How does a small helical protein grip a surface built from β-strands and loops, where aromatic and aliphatic side chains lie beside charged ones and exposed backbone? It has to cover the greasy groups while leaving the polar ones with partners, whether from the binder or from water. Here that surface belongs to a DUF3575 domain-containing protein from Bacteroidota.

Target sequence: MKMKFGITFKMRSLLTWAALFLTTAFYGQTDFSVEFQAYPTGLIPGIRLEQAVKTHYAFHLRAGYNWVRHRDQGRHEDERGDGKGFSVGYKRYFRSGHEGFFMGARSDVWWNELDWKDRIGQPDEVSGHTKITVLQPTLEAGYVFLKSDWILSPTVAFGFEFNVKTEGEPVGEGAILLLGVQLGRRF

The starting binder, a 65-residue minibinder: SSFFEVLRELTAFFIRLIENAKNGNASRLFPAFLKAYFAFLFDDDDDDEKSTRRFAALLRKARRL

Here is the predicted structure of the unmutated complex.
């Protein structure tokens, strides 16, 4: 099967961005971390790759897995599910050296699947399945503890979830607050 | 130090934001906070003390709306 022009263009663009990222890594330090985030209705284990820029900045890529579980906190009486997500982000540290306090902004995209129930325990109990694509911009702040190239970074993030695509009955969206911790190594 | 000034202004700003969430004035305060926040994120001054003082001053202005 022949590859279409659109697929070839995507591959060339990806290789270009990968080359730019690798070139930057040779001129600045790179951090790799495992990350664990929690919000009121779920948990997110994941990974973060962060590239230092100049003396105060960094950008990062993240990938994660979302476990959603809650009752009576959303649109339905029970909502459960999981998803996968990808994120880009930007940080500025208050001091040079890429340690200590920082502030930042990030944007996540999540592909979640949710099973939900209403009227639980009644003769007319109903259930359904909803797929959502979520765009999640957040502001992030935190602290980086650095010792012997090991990183421990508690974080807090606040922002919004937008269900930009929904297949099935609507499910909850809106404001989100996340607490997180990163454990990693600086190369 | 100027970092403690930022902490003080953040605290004061969020106290004011919480107070005004009850009476509807938060719609003016939150955009002002975002302006200060992003001004700091893109502040290209290598002088930590100056950039930090600038952030604190912007937070103080945003609080007074």
């Amino acid at each position: 099967m022949k590859m279409k022009f659109g697929i070839t263009f995507k591959m060339r663009s990806l290789l270009t961005w990968a080359a730019l990222f690798l070139t930057t890594a040779f001129y600045g330090q790179t951090d790799f971390s495992v990350e664990f985030q929690a919000y009121p209705t779920g948990l997110i284990p994941g990974i973060r790759l962060e590239q230092a820029v100049k003396t105060h900045y960094a950008f990062h890529l993240r990938a994660g897995y979302n476990w959603v579980r809650h009752r009576d906190q959303g649109r339905h009486e029970d909502e459960r599910g999981d998803g996968k997500g990808f994120s880009v982000g930007y940080k500025r540290y208050f001091r040079s050296g890429h340690e200590g306090f920082f502030m930042g902004a990030r944007s996540d995209v999540w592909w979640n699947e949710l099973d939900w129930k209403d009227r639980i325990g009644q003769p007319d109990e109903v259930s359904g399945h909803t797929k959502i694509t979520v765009l999640q911009p957040t502001l992030e702040a935190g602290y980086v503890f650095l010792k012997s190239d090991w990183i421990l970074s508690p974080t807090v993030a606040f922002g919004f979830e937008f269900n930009v695509k929904t297949e099935g009955e609507p499910v909850g969206e809106g404001a989100i607050l996340l607490l997180g911790v990163q454990l990693g190594r600086r190369f | 130090s100027s970092f403690f000034e930022v902490l003080r202004e953040l605290t004061a700003f969020f106290i004011r934001l919480i107070e005004n969430a009850k009476n509807g004035n938060a719609s003016r305060l939150f955009p002002a906070f975002l302006k200060a926040y992003f001004a700091f994120l893109f502040d290209d001054d290598d002088d930590d003390e100056k950039s930090t003082r600038r952030f604190a001053a912007l937070l103080r202005k945003a609080r007074r709306l």

All structures and binding effects here are model predictions, and experiments might show something different. Each variant makes one change to the template, the best design so far, and is compared with it.

## Glutamate at 44

What happens with glutamate in place of the binder's Asp44, a loop residue that forms a salt bridge with target Lys54 and a hydrogen bond to target Tyr57?

Result: Predicted affinity is essentially unchanged, and the template stays. Glu44 keeps the charge but gives up both interactions, only grazing Tyr57. These links probably contribute little, as is common for polar contacts that compete with water.

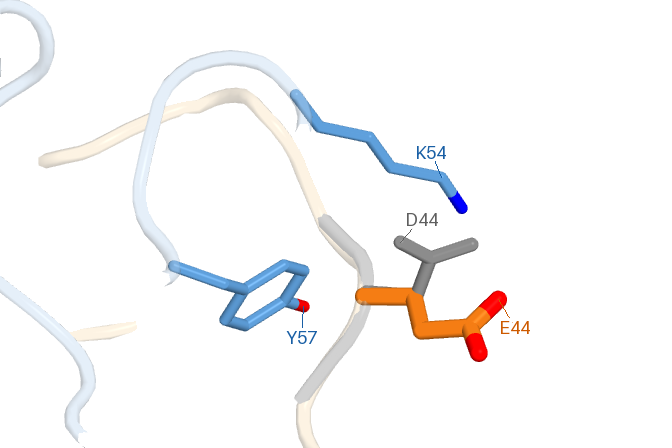
Glutamate in place of Asp44 near target Lys54 and Tyr57, with the old side chain gray, the new one orange and target residues blue. Throughout, dashed lines are the polar contacts of just the one model drawn; the discussion ignores those that don't recur across predictions.

## Leucine at 52

In the binder's third helix, Thr52 rests against target Phe94. How does leucine in place of Thr52 fare?

Result: The change is expected to hurt. Leu52 still meets Phe94, but binder Phe55 loses contact with that ring, and binder Asp45 loses its backbone hydrogen bond to target Arg92. The larger side chain may crowd out a neighbor without adding useful packing of its own.

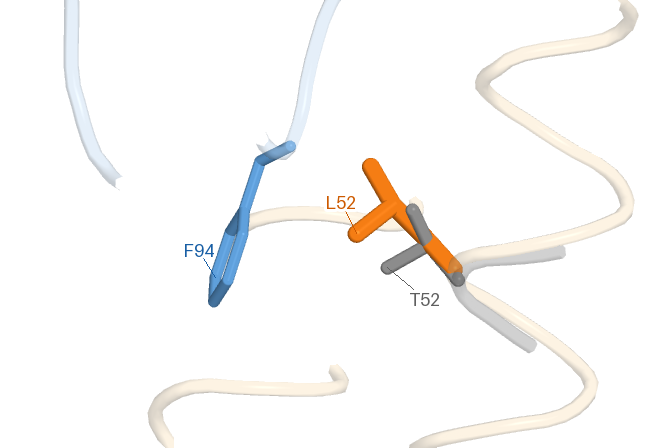
Leucine in place of Thr52, with target Phe94.

## Arginine at 41

Binder Leu41, in the second helix, lies against target Met103 and Gly104 and makes a backbone hydrogen bond to target Tyr90. What does arginine in place of Leu41 do?

Result: Predicted affinity falls sharply. The binder can no longer be placed reliably on the target, so there are no new contacts to interpret. A long, charged side chain probably fits poorly in this close, largely nonpolar spot.

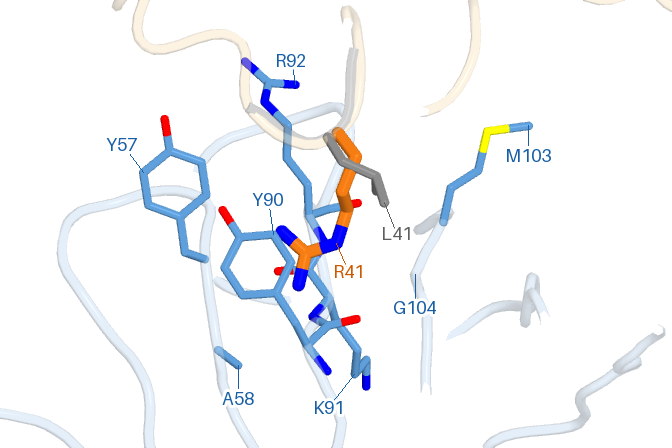
Arginine in place of Leu41, laid onto the template's pose, with target residues including Tyr90, Arg92, Met103 and Gly104.

## Proline at 34

Earlier in the same helix, Leu34 only brushes target Leu139. What follows from proline in place of Leu34?

Result: This is predicted to weaken binding. Pro34 has no lasting contact with the target, and binder Leu41 loses its hydrogen bond to target Tyr90. Proline lacks the amide hydrogen a helix needs, so it may disturb this segment, in addition to removing leucine's nonpolar bulk.

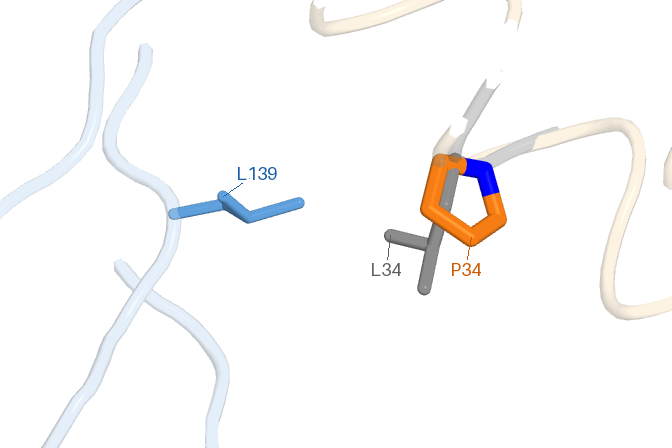
Proline in place of Leu34, with target Leu139.

## Phenylalanine at 41

What about phenylalanine in place of Leu41, the binder residue that covers target Met103 and Gly104 and bonds through its backbone to Tyr90?

Result: A large loss of affinity is predicted, and again no dependable binding arrangement emerges. Phenylalanine is nonpolar, so charge alone cannot explain why both replacements do badly. Size and shape probably matter: glycine has no side chain, and leucine may fit the shallow space over Gly104 where longer or bulkier groups cannot.

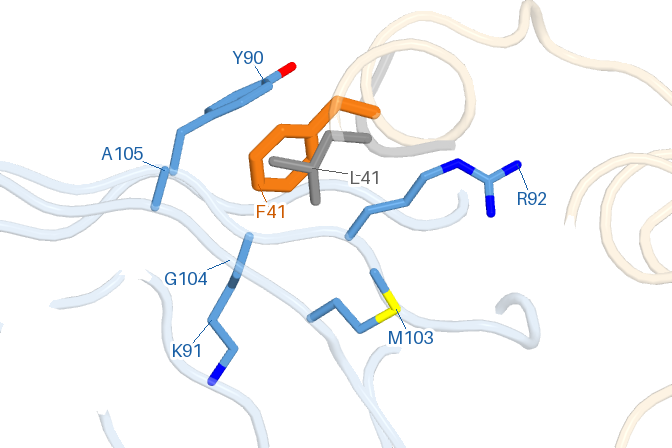
Phenylalanine in place of Leu41, with target Tyr90, Lys91, Arg92, Met103, Gly104 and Ala105.

## Aspartate at 10

Leu10, in the binder's first helix, makes only glancing contact with target Met103. How does the design respond to aspartate in place of Leu10?

Result: The change is expected to hurt badly, and the model finds no trustworthy position for the binder. So light a contact hardly explains this. Leu10 may help hold the binder's helices together, and a carboxylate would be costly to bury there or beside the target's methionine.

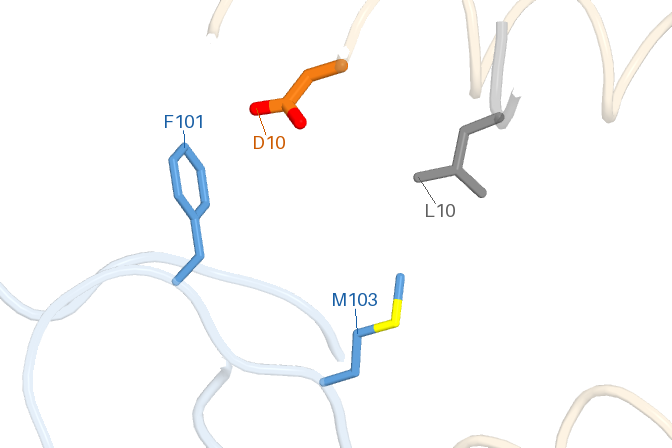
Aspartate in place of Leu10, laid onto the template's pose, with target Phe101 and Met103.

## Isoleucine at 6

One helical turn away, binder Val6 sits against target Phe94. What is the effect of isoleucine in place of Val6?

Result: Predicted affinity falls. Ile6 keeps the contact, but binder Phe3 comes away from Phe94 and binder Phe38 from target Ala105. Even one extra carbon seems enough to upset the fit, which suggests there is little spare room around this ring.

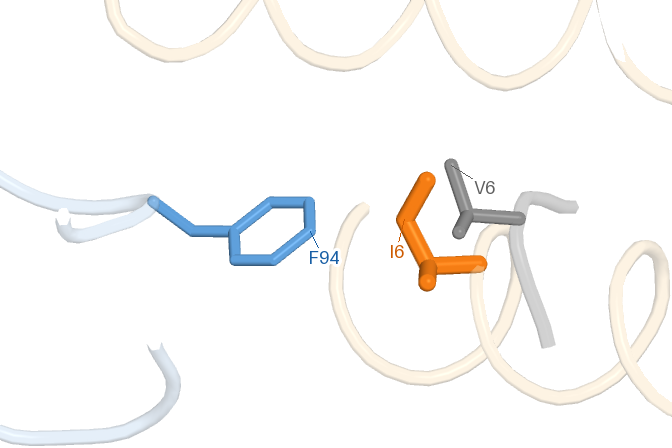
Isoleucine in place of Val6, with target Phe94.

## Alanine at 40

Binder Phe40, near the end of the second helix, lies against target Arg92 and Phe94 and forms a backbone hydrogen bond to Arg92. What comes of alanine in place of Phe40?

Result: This is predicted to weaken binding greatly. Ala40 reaches only target Met103, and hydrogen bonds from binder residues 41, 44 and 45 disappear as well. An aromatic ring can pack against both a phenylalanine and the flat guanidinium group of an arginine, and in doing so it probably steadies the neighboring backbone. A methyl group cannot span that space.

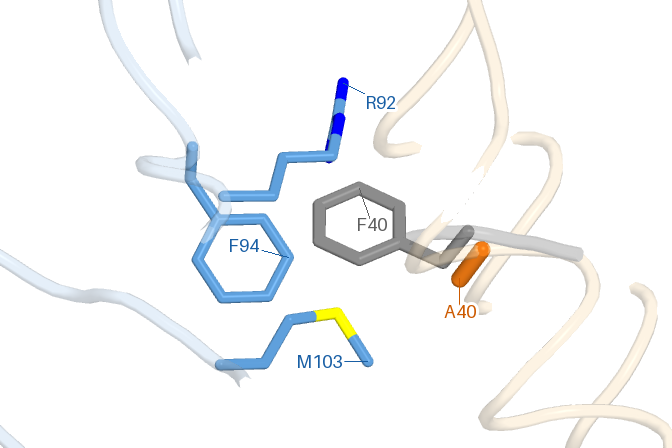
Alanine in place of Phe40, with target Arg92, Phe94 and Met103.

## Isoleucine at 43

In the binder's loop, Asp43 makes backbone hydrogen bonds to target Tyr57 and Arg92. How does isoleucine in place of Asp43 compare?

Result: Predicted affinity holds about steady, and the template is kept. Ile43 makes the same backbone bonds. Nearby, binder Leu41 gains packing on target Tyr90, while binder Phe40 loses its hydrogen bond to Arg92. Position 43 appears to work through its main chain, which would explain why such different side chains serve about equally.

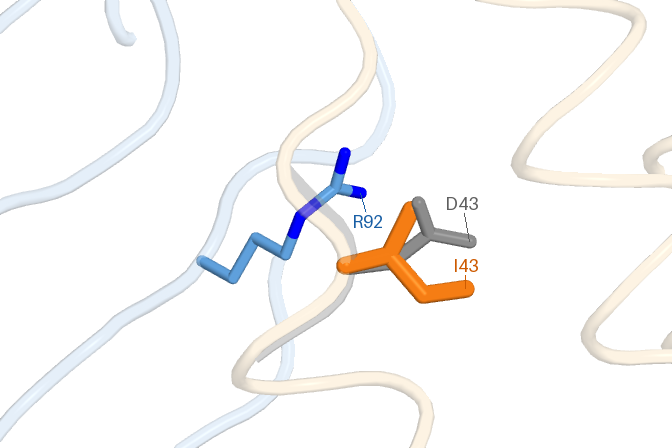
Isoleucine in place of Asp43, with target Arg92.

## Aspartate at 34

What happens with aspartate in place of Leu34, the second-helix residue that lightly touches target Leu139?

Result: Binding is predicted to weaken. Asp34 grazes Leu139 just as leucine does, and no contact is lost, so the contacts do not explain the outcome. Aspartate and proline both form helices less readily than leucine and offer less nonpolar surface, and either shortcoming could underlie both results.

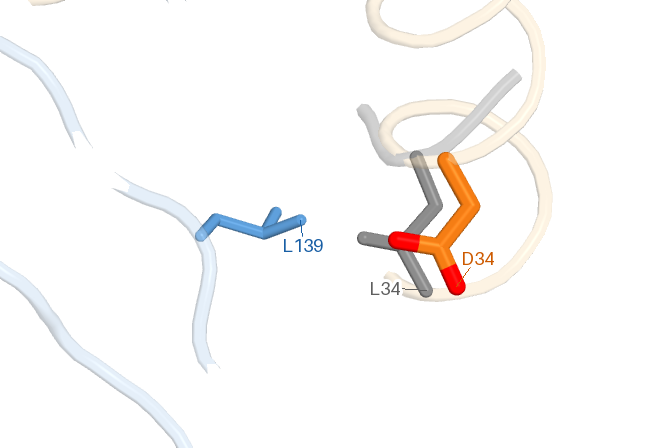
Aspartate in place of Leu34, with target Leu139.

## Serine at 45

Asp45 lies in the binder's run of loop aspartates, with a backbone hydrogen bond to target Arg92. What does serine in place of Asp45 do?

Result: Predicted affinity rises, and this variant becomes the template. Ser45 only skims target His56 and Arg92. Binder Leu41 now packs against target Tyr90, while binder Asp44 loses its salt bridge to Lys54. The gain is probably indirect: a small, neutral residue may ease repulsion in the acidic loop and let it settle. The new Leu41 contact is unlikely to be the whole reason, since it also appears with Ile43 and Ala40.

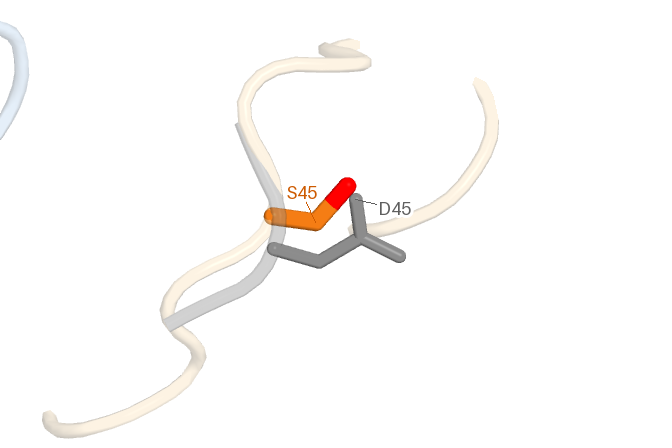
Serine in place of Asp45, with no target residue near enough to be drawn.

## Aspartate at 52

In the template, which now carries Ser45, Thr52 still leans on target Phe94. How does aspartate in place of Thr52 fare?

Result: The change is expected to help, and it is carried forward along with Ser45. Asp52 trades the Phe94 contact for a salt bridge with target Arg95. Binder Ser51 gains a hydrogen bond to target Arg92 and binder Phe40 adds packing on Met103, though binder Asp48 loses a bond to the backbone of Ser96. Pairing with the arginine seems a better use of this position than pressing on the ring, consistent with the leucine result.

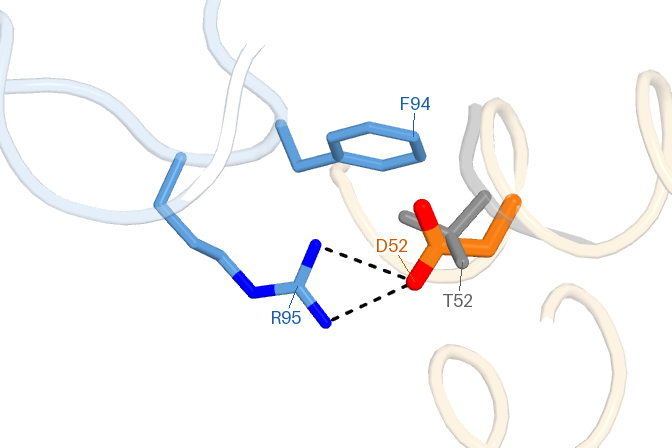
Aspartate in place of Thr52, with target Phe94 and Arg95.

## Glutamine at 52

The binder's Asp52 now pairs with target Arg95. What is the effect of glutamine in place of Asp52?

Result: Predicted affinity falls, so aspartate stays. Gln52 packs on target Phe94 and hydrogen-bonds to its backbone, and binder residues 45, 46 and 48 gain hydrogen bonds too. However, the salt bridge is gone, as is the bond from binder Ser51 to target Arg92. Extra neutral contacts apparently do not make up for a short, charged side chain beside Arg95.

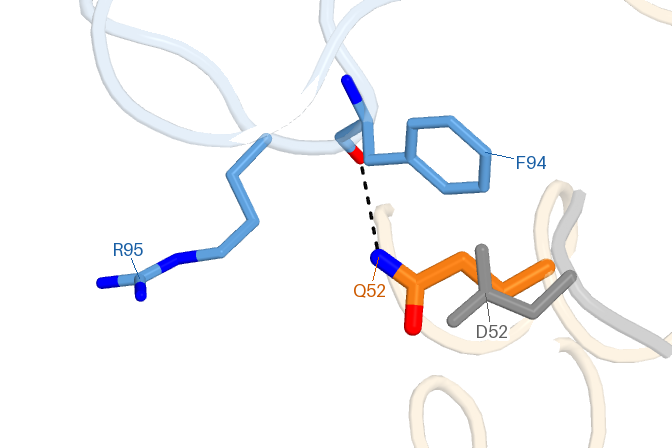
Glutamine in place of Asp52, with target Phe94 and Arg95.

## Tryptophan at 45

Binder Ser45 makes only faint contact with target His56 and Arg92. What follows from tryptophan in place of Ser45?

Result: Predicted affinity drops steeply. The binder shifts on the target, Trp45 merely brushes target Thr55, and binder Asp43 and Ser51 lose their hydrogen bonds to target Arg92. The loop probably cannot hold so large a ring in its former arrangement. Together with the serine result, this suggests that position 45 suits a small, uncharged residue.

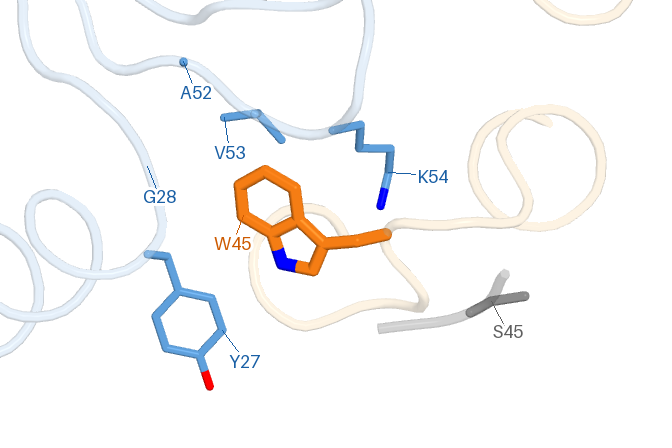
Tryptophan in place of Ser45, with the template laid onto the variant's pose and target Tyr27, Gly28, Ala52, Val53 and Lys54 drawn.

## Serine at 55

Phe55, in the binder's third helix, packs against target Phe94 and Met103. What does serine in place of Phe55 do?

Result: The change is expected to hurt severely. Ser55 touches Phe94 but not Met103. The binder's first helix rearranges its contacts: Phe3 and Val6 leave Phe94, Phe3 meets target Tyr143, and Val6 and Leu10 meet target Phe101. Binder Phe40 also loses its hydrogen bond to Arg92. The large ring probably completes a hydrophobic cluster that a small polar group cannot hold together.

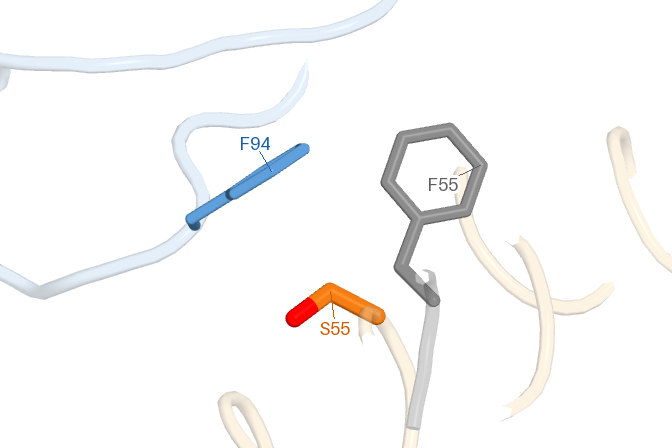
Serine in place of Phe55, with the template laid onto the variant's pose and target Phe94 drawn.

## The design and its target

The best design overall has serine in place of Asp45 and aspartate in place of Thr52. Its predicted affinity is far higher than that of the starting binder, and its interface is modelled with confidence.

Final sequence: SSFFEVLRELTAFFIRLIENAKNGNASRLFPAFLKAYFAFLFDDSDDDEKSDRRFAALLRKARRL

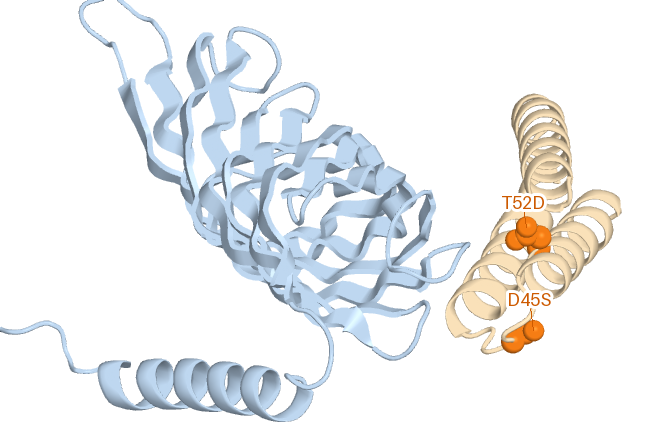
The whole final complex, with the target pale blue, the binder pale orange and the changed side chains, Ser45 and Asp52, as orange spheres.

What does this target want from a binder? The predictions favor closely fitted nonpolar side chains around target Phe94, Met103 and Gly104. On the binder, that means aromatic rings at 40 and 55, leucine at 41 and valine at 6, supported by leucines at 10 and 34. Binder Phe3, Tyr37, Phe38 and Phe42 extend the modelled interface to target Phe101, Leu139, Ala105 and Tyr90, with Tyr37 also bonding to the backbone of Gly104 and Glu140, but none of these positions is varied here.

At the polar edge, the predictions favor aspartate at binder position 52, facing target Arg95, and a small neutral residue at 45. Target Arg92 takes hydrogen bonds from binder Ser51 and the backbone at 40 and 43. Positions 43 and 44 tolerate the replacements tried.

The predictions argue against adding bulk at 6, 41 or 45, shrinking the rings at 40 or 55, putting charge at 10, 34 or 41, placing proline at 34, and swapping the acid at 52 for a neutral side chain.